Case Study: An Antibody Fv Against Small Ribosomal Subunit Protein bS6

The target is small ribosomal subunit protein bS6, in a sequence that may represent one domain of it.

Target sequence: MRHYEIVFMVHPDQSEQVPGMIERYTGAITEANGKIHRLEDWGRRQLAYPIQDLHKAHYVLMNVEAPAETIEELETAFRFNDAVLRNMVMRTKGAITEASPMAKAKDERDSRRGPAGDRSYDEANAEEIAE

Starting antibody, heavy then light chain, each numbered sequentially as shown: VH: QVQLQQSDAELVKPGASVKISCKASGYTNDIYDIHWVKQKPEQGLEWIGYIVVGADIIKYNEKFKGKATLTADKSSSTAYMQLNSLTSEDSAVYFCKMGQPNYWGQGTTLTVSS VL: DIVMTQSQKFMSTSLGNRVSVTCKASQNVNIYVAWFQQKPGQSPKTLIYSGSKRASGVPDRFTGSGSGTDFTLTINNVQSEDLAEYFCQQTDYTPFTFGGGTKLEIK

Computed backbone of the complex, before any changes:
Amino acid sequence: MRHYEIVFMVHPDQSEQVPGMIERYTGAITEANGKIHRLEDWGRRQLAYPIQDLHKAHYVLMNVEAPAETIEELETAFRFNDAVLRNMVMRTKGAITEASPMAKAKDERDSRRGPAGDRSYDEANAEEIAE
Amino acid sequence: QVQLQQSDAELVKPGASVKISCKASGYTNDIYDIHWVKQKPEQGLEWIGYIVVGADIIKYNEKFKGKATLTADKSSSTAYMQLNSLTSEDSAVYFCKMGQPNYWGQGTTLTVSS
Amino acid sequence: DIVMTQSQKFMSTSLGNRVSVTCKASQNVNIYVAWFQQKPGQSPKTLIYSGSKRASGVPDRFTGSGSGTDFTLTINNVQSEDLAEYFCQQTDYTPFTFGGGTKLEIK
Repeated sequence: MRHYEIVFMVHPDQSEQVPGMIERYTGAITEANGKIHRLEDWGRRQLAYPIQDLHKAHYVLMNVEAPAETIEELETAFRFNDAVLRNMVMRTKGAITEASPMAKAKDERDSRRGPAGDRSYDEANAEEIAE
Repeated sequence: QVQLQQSDAELVKPGASVKISCKASGYTNDIYDIHWVKQKPEQGLEWIGYIVVGADIIKYNEKFKGKATLTADKSSSTAYMQLNSLTSEDSAVYFCKMGQPNYWGQGTTLTVSS
Repeated sequence: DIVMTQSQKFMSTSLGNRVSVTCKASQNVNIYVAWFQQKPGQSPKTLIYSGSKRASGVPDRFTGSGSGTDFTLTINNVQSEDLAEYFCQQTDYTPFTFGGGTKLEIK
């Protein structure tokens, strides 16, 4: 078992496939007796550089402990999935469980959305009554 | 052996809210997804949404946004679904299901009495 | 939303026969279809996921096939305990929609 950090970027028009990708990729790791130590869905993000004339992509971060063979299978799955624009797989020294800077920024943005996901700012969130 | 144990059947009045629980036991992973499924008597199945326990990921079927709220408590390995503003259309059996491995809870029958 | 259609609501067969339950998706869902068995008064049981993978403990007589829009659950050597309703579900695009079900009777 080795530790990996995985980021994959999904075509922005295919965000509805991301939940299914998460289920399948985490399932492959757990079926190989691996573990998921961190899983973050960053949503659609502006790209620093266009890819195939796209200016956004849907990002997912995973920190996993898995056999090298399982990671090779995931890399193959990314390569053969037209919805996956890019992937990065890096070996890490150990488990990473702390929320990334990107996840912390997303949480602050989401907590400012209203009940329909349209919250205006943190002051509005602080005044809303939780159920 | 992995088991998903759901809370007991509920009988509630229209307009009330209910919170159904789904406790995972025999499963040692810290991050896993729990799906919620609705079945009316003698009818098909509807996917409500999923929550990844141990992560900050929730996705709803748009049909159930505002009706259902998914939460989880990682320390107790328990996922929850709250159903709000209940009507007779909400009377159904509700299942939780682990996406991987493929296990189903026993179901929780909700009856909204007129 | 992707519509999953099981055109036969009801099927009848005899012990030992082979039966095929079909499911059609309104758009391409790759291989990402699951099949479930539900007996009266019970929770569903996963038989097949990702088109053709058998869930743990499912007998070899259950096989899944198909890709794209057309999917089939084949039950070989039908047994009396196979009396149940069978559902397909696509797991490619949210919402993960189910077929309407096919009830299998044993003559």

Structures and binding effects alike are computed here, not measured, and experiments might tell a different story.

1. The first mutant joins two edits in CDR-H1, heavy Asp30→Pro + heavy Tyr32→Phe. In the template, the starting antibody, neither residue has a steady contact with the target. The mutant is predicted to bind much more weakly, and the template stays as it was. Neither Pro30 nor Phe32 can be placed reliably, because the model no longer settles on one way of docking. Lost contacts cannot explain this, since there were none to lose. Proline's rigid backbone may disturb the loop, but the pair does not show which edit matters.

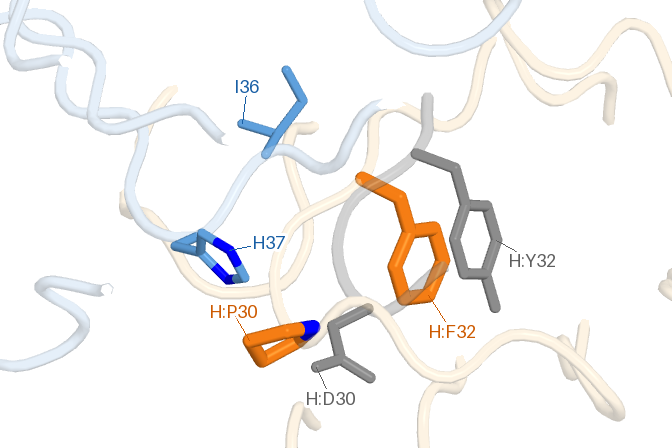
Heavy Asp30→Pro and heavy Tyr32→Phe near target Ile36 and His37, with the old side chains gray, the new ones orange and the target's residues blue. Dashes in these pictures mark polar contacts in a single prediction; the discussion ignores those that don't recur across predictions.

2. Next come heavy Tyr27→Asp + heavy Tyr50→Thr. Tyr27, in CDR-H1, only grazes target Thr30, while Tyr50, in CDR-H2, lies against target Pro19. The pair is computed to be strongly unfavorable, so the template is unchanged. Again the model gives no dependable placement, and no new contacts can be read. Losing the broad aromatic face over Pro19 is a plausible cause, because threonine is much smaller, but the added charge at position 27 could also contribute. The two edits are not separated.

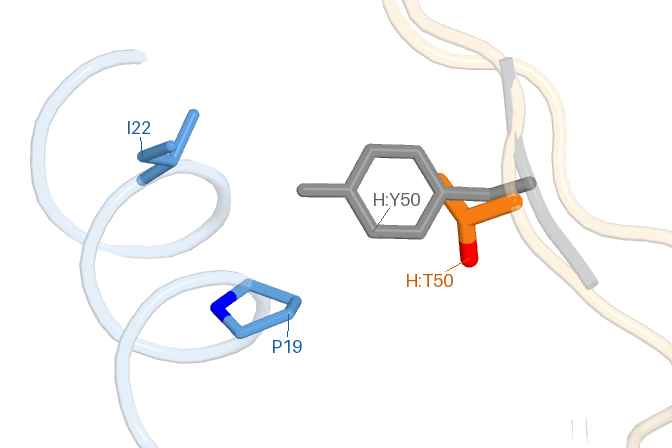
Heavy Tyr50→Thr beside target Pro19 and Ile22.

3. This mutant carries one edit, heavy Asp30→Pro in CDR-H1, without the change at Tyr32. Asp30 has no steady contact with the target. Even alone, the edit is predicted to weaken binding greatly, and the template is kept. Pro30 makes no steady contact either, yet the whole antibody now docks differently. Proline by itself is therefore enough for a large predicted loss. The likely reason is indirect: its restricted backbone may not suit the loop shape that the original docking needs.

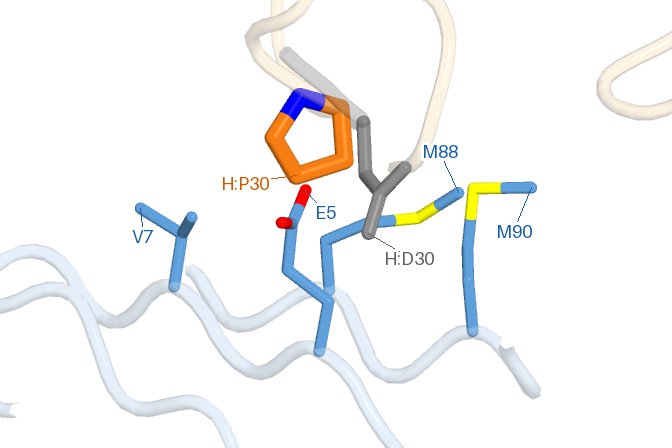
Heavy Asp30→Pro near target Glu5, Val7, Met88 and Met90, with the old binder laid onto the new pose.

4. The edit is light Asp92→Asn, in CDR-L3. Asp92 hydrogen-bonds to target Gln17. The mutant is predicted to bind far more tightly and becomes the new template. Asn92 gives up that hydrogen bond and lightly touches target Glu16, Gln17 and Arg24. Beside it, light Tyr93 exchanges a hydrogen bond to target Gln14 for one to Gln17. Removing a negative charge close to Glu16 probably eases repulsion, although the contacts alone do not account for so large a gain.

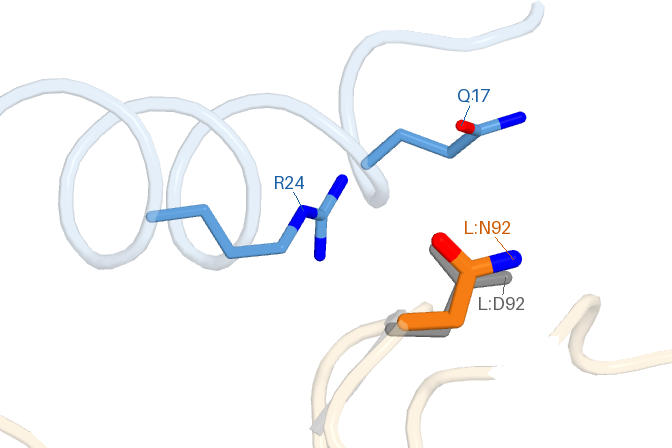
Light Asp92→Asn beside target Gln17 and Arg24.

5. In heavy Asp33→Glu, an acid in CDR-H1 is replaced by a longer one. Asp33 sits close to target Glu23, negative charge facing negative charge. The computed effect is essentially neutral, and the template does not change. The Glu33 side chain reaches the backbone of Glu23 with a hydrogen bond and also rests against that residue. The like charges remain close, however, and their repulsion may cancel what the added contact offers.

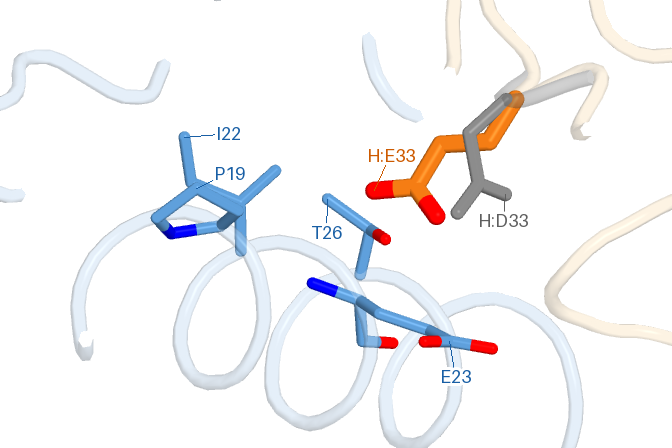
Heavy Asp33→Glu near target Pro19, Ile22, Glu23 and Thr26.

6. Light Thr94→Lys changes a CDR-L3 residue that is well engaged: Thr94 shares a backbone-to-backbone hydrogen bond with target Glu16, makes a further hydrogen bond to Glu16, and lies against Pro19. The mutant is predicted to bind much more weakly, leaving the template in place. Lys94 has no steady contact, and the antibody shifts on the target. Heavy Ile31 loses its contact with Leu39, and heavy Lys59 loses its salt bridge with Glu16. A positive charge might have been expected to suit Glu16, so simple charge matching does not explain the result.

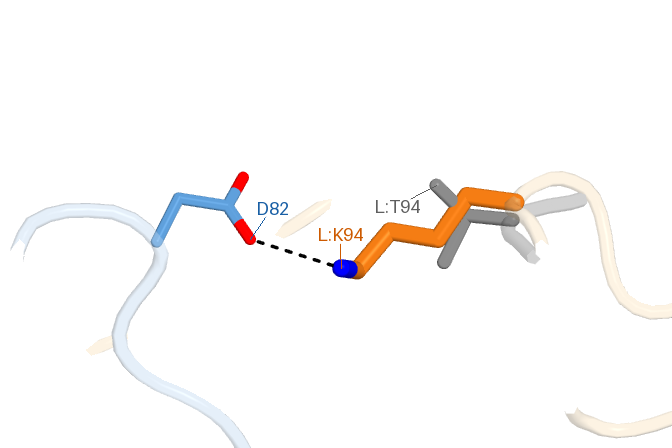
Light Thr94→Lys near target Asp82, with the old binder laid onto the new pose.

7. Heavy Ile58→Val trims a CDR-H2 side chain slightly. Ile58 rests against target Arg119 and shares a backbone-to-backbone hydrogen bond with it. No appreciable change in binding is predicted, and the template stands. Val58 has no steady contact with the target, so the model loses both interactions at almost no cost. The contact with Arg119 probably contributes little to predicted binding.

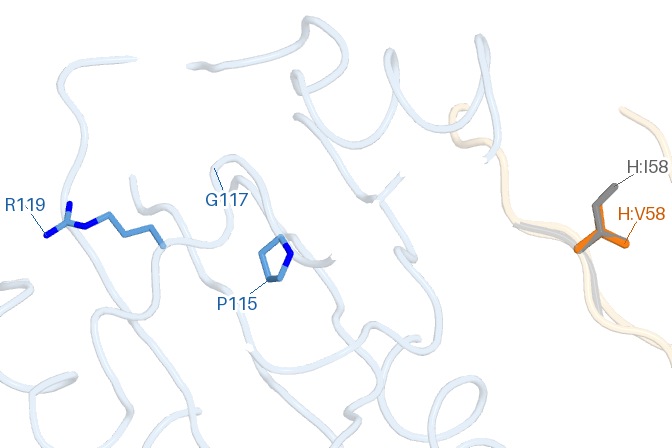
Heavy Ile58→Val near target Pro115, Gly117 and Arg119.

8. Two edits on different chains are combined: heavy His35→Arg, in CDR-H1, + light Tyr32→Trp, in CDR-L1. His35 lightly touches target Glu23, and light Tyr32 lies against target Arg24. Together they are computed to be unfavorable, and the template is retained. Arg35 forms a salt bridge with Glu23 and rests against it, while Trp32 keeps the contact with Arg24. Heavy Asp33 is no longer close to Glu23, but light Tyr93 loses its hydrogen bond to Gln17. That loss may outweigh the new salt bridge, though neither edit can be singled out.

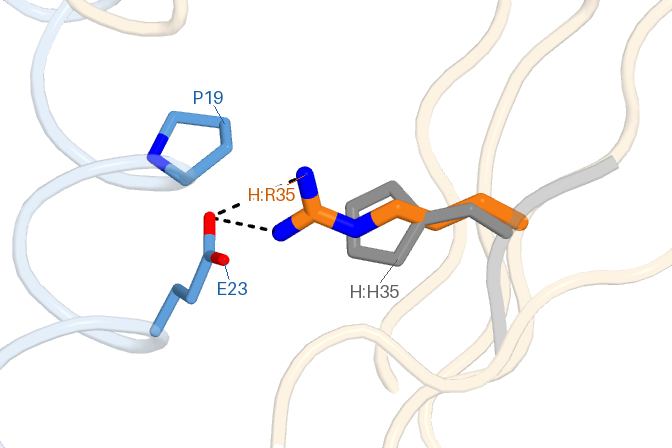
Heavy His35→Arg near target Pro19 and Glu23.

9. Heavy Asp33→Ile + light Thr94→Gln revisits two positions. Asp33 still faces the like charge of target Glu23; Thr94 still bonds to Glu16 and lies against Pro19. The mutant is predicted to bind more tightly and becomes the new template. Ile33 rests against Ile22 and Glu23. Gln94 keeps the backbone pairing with Glu16 and the contact with Pro19, but not the additional hydrogen bond. Heavy Ile31 now reaches His37, heavy His35 rests against Glu23 and heavy Val52 against Leu39, while heavy Lys59 loses its salt bridge with Glu16. Replacing a repelled charge with a hydrophobic side chain beside Ile22 is a likely source of the gain, but the pair leaves the credit undivided.

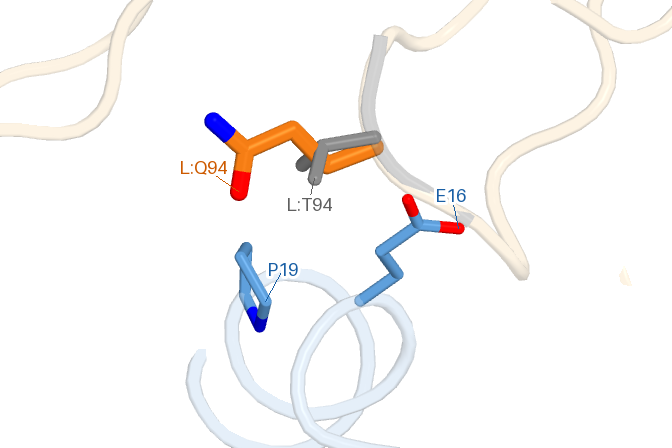
Light Thr94→Gln beside target Glu16 and Pro19.

10. Heavy Tyr27→Ser + light Tyr49→Gly removes two aromatic rings. Heavy Tyr27 barely reaches target Thr30; light Tyr49, a framework residue, hydrogen-bonds to target Glu31 and lies against it. Predicted binding is about level with the template, which remains. Neither Ser27 nor Gly49 holds a steady contact. Light Lys53 gains a salt bridge with Glu31 and light Gln94 rests against Glu16, while heavy Ile33 loses Ile22 and heavy His35 loses Glu23. The new salt bridge may compensate for the missing tyrosine at Glu31.

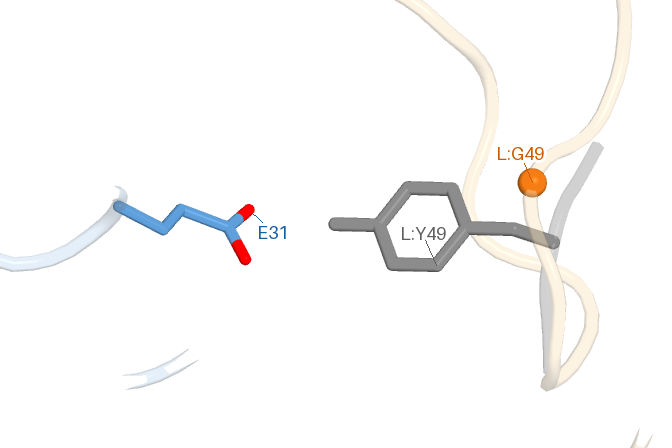
Light Tyr49→Gly near target Glu31.

11. Here heavy Tyr27→Phe, in CDR-H1, is joined with light Tyr32→Leu, in CDR-L1. Tyr27 grazes target Thr30, and light Tyr32 lies against target Arg24. The computed result is neutral, so the template is not replaced. Phe27 has no steady contact, but Leu32 still rests against Arg24. An aliphatic side chain apparently covers this part of the arginine about as well as an aromatic one.

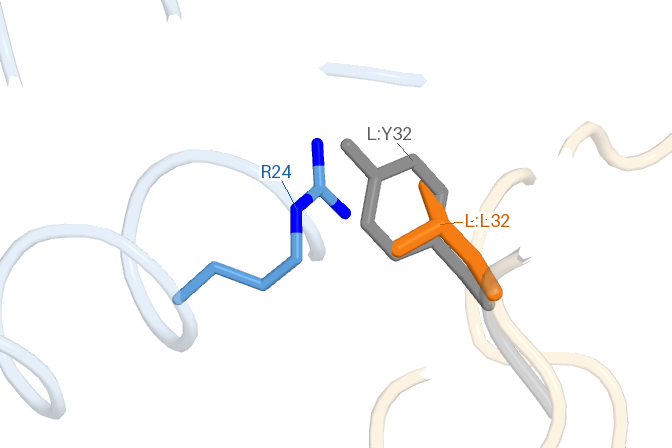
Light Tyr32→Leu beside target Arg24.

12. Heavy Ile31→Thr + heavy Ile57→Gln makes two hydrophobic positions polar. Ile31, in CDR-H1, rests against target Ile36, His37, Arg38 and Leu39; Ile57, in CDR-H2, covers Leu39, Glu40 and Asp41. The mutant is predicted to bind more weakly, and the template is unaltered. The Thr31 side chain hydrogen-bonds to the backbone of Ile36 but otherwise touches only that residue, and Gln57 keeps only Asp41. Heavy Asn29 adds a hydrogen bond to the backbone of Gly34. These polar gains probably do not repay the lost hydrophobic cover over Leu39, to which both isoleucines contribute.

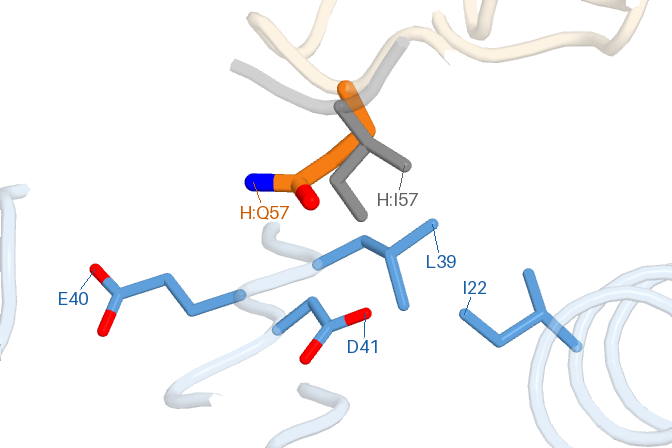
Heavy Ile57→Gln near target Ile22, Leu39, Glu40 and Asp41.

13. Heavy Asp56→Ser removes a negative charge from CDR-H2, where Asp56 sits close to target Asp107. Binding is predicted to stay about the same, and so does the template. Ser56 has no steady contact with the target. The like-charge pairing disappears without visible benefit, which suggests that any repulsion here is weak.

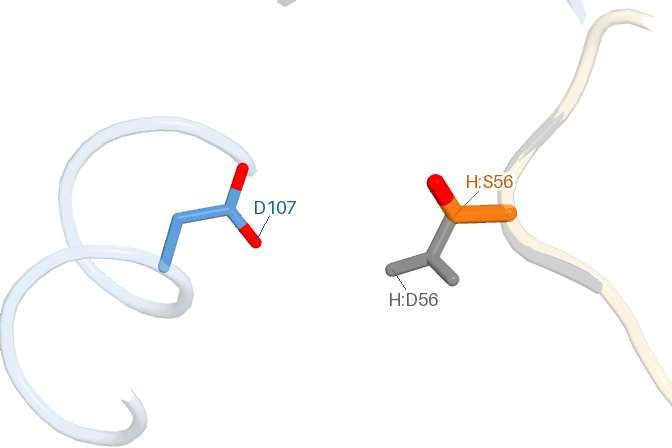
Heavy Asp56→Ser near target Asp107.

14. Light Phe96→Leu shortens a CDR-L3 side chain that lies against target Pro19 and Gly20. The edit is computed to make little difference, and the template is kept. Leu96 leaves Pro19 and Gly20 and only brushes Glu23, while light Gln94 gains contact with Glu16. Other residues still cover Pro19, which may be why the loss of the aromatic ring costs so little.

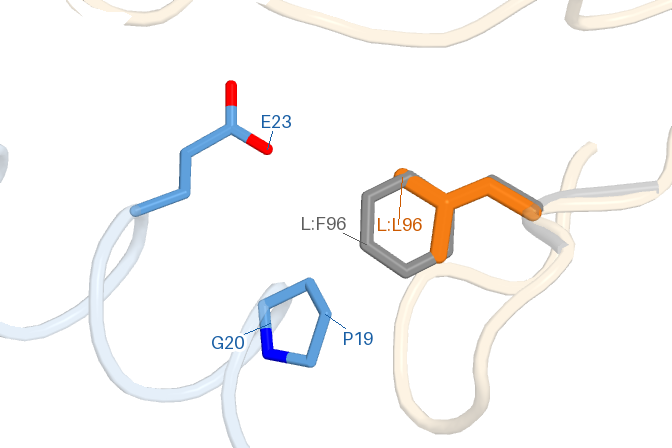
Light Phe96→Leu near target Pro19, Gly20 and Glu23.

The overall best is therefore the mutant from paragraph 9. It differs from the starting antibody by light Asp92→Asn, heavy Asp33→Ile and light Thr94→Gln, and is predicted to bind far more tightly.

Final antibody, heavy then light chain: VH: QVQLQQSDAELVKPGASVKISCKASGYTNDIYIIHWVKQKPEQGLEWIGYIVVGADIIKYNEKFKGKATLTADKSSSTAYMQLNSLTSEDSAVYFCKMGQPNYWGQGTTLTVSS VL: DIVMTQSQKFMSTSLGNRVSVTCKASQNVNIYVAWFQQKPGQSPKTLIYSGSKRASGVPDRFTGSGSGTDFTLTINNVQSEDLAEYFCQQTNYQPFTFGGGTKLEIK

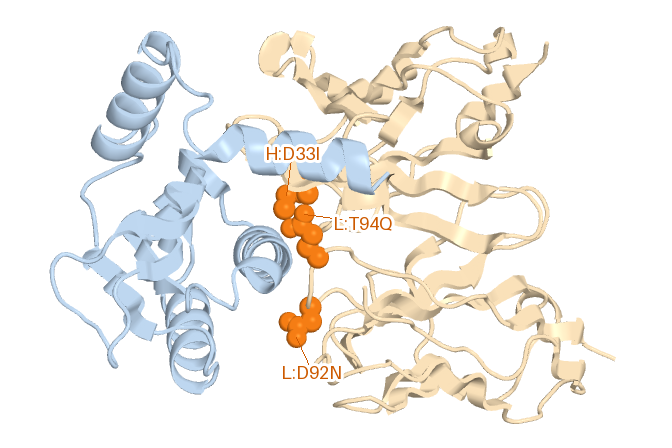
The whole final complex, with the target pale blue, the binder pale orange and the side chains that differ from the start shown as orange spheres.

What this target wants from a binder, as far as the predictions go, is hydrophobic cover on one side and neutral polar contacts on the other. Heavy 31 and 57 meet the strand around target Leu39, and the predictions favor isoleucine at both; making them polar together is unfavorable, though their shares are unknown. Heavy 33 faces Ile22 and Glu23. Isoleucine appears in the improved pair there, whereas exchanging one acid for another brings no gain. Heavy Tyr50 lies over Pro19 and is worth keeping, although its replacement was tested only alongside another edit.

In the light chain, position 92 gives the clearest lesson: beside Glu16, neutral asparagine is strongly favored over aspartate. Position 94 pairs with Glu16 through its backbone and touches Pro19. Threonine and glutamine both allow this, while lysine is strongly disfavored.

Proline at heavy 30 is best avoided, even though that residue does not touch the target. Adding positive charge is no sure remedy for the target's acidic residues, as Lys94 and the pair containing Arg35 both show. Heavy 56 and 58 and light 96 tolerate the single edits tried, and leucine at light 32 and glycine at light 49 are tolerated within pairs. Such positions offer room for change, but little evidence of a route to tighter predicted binding.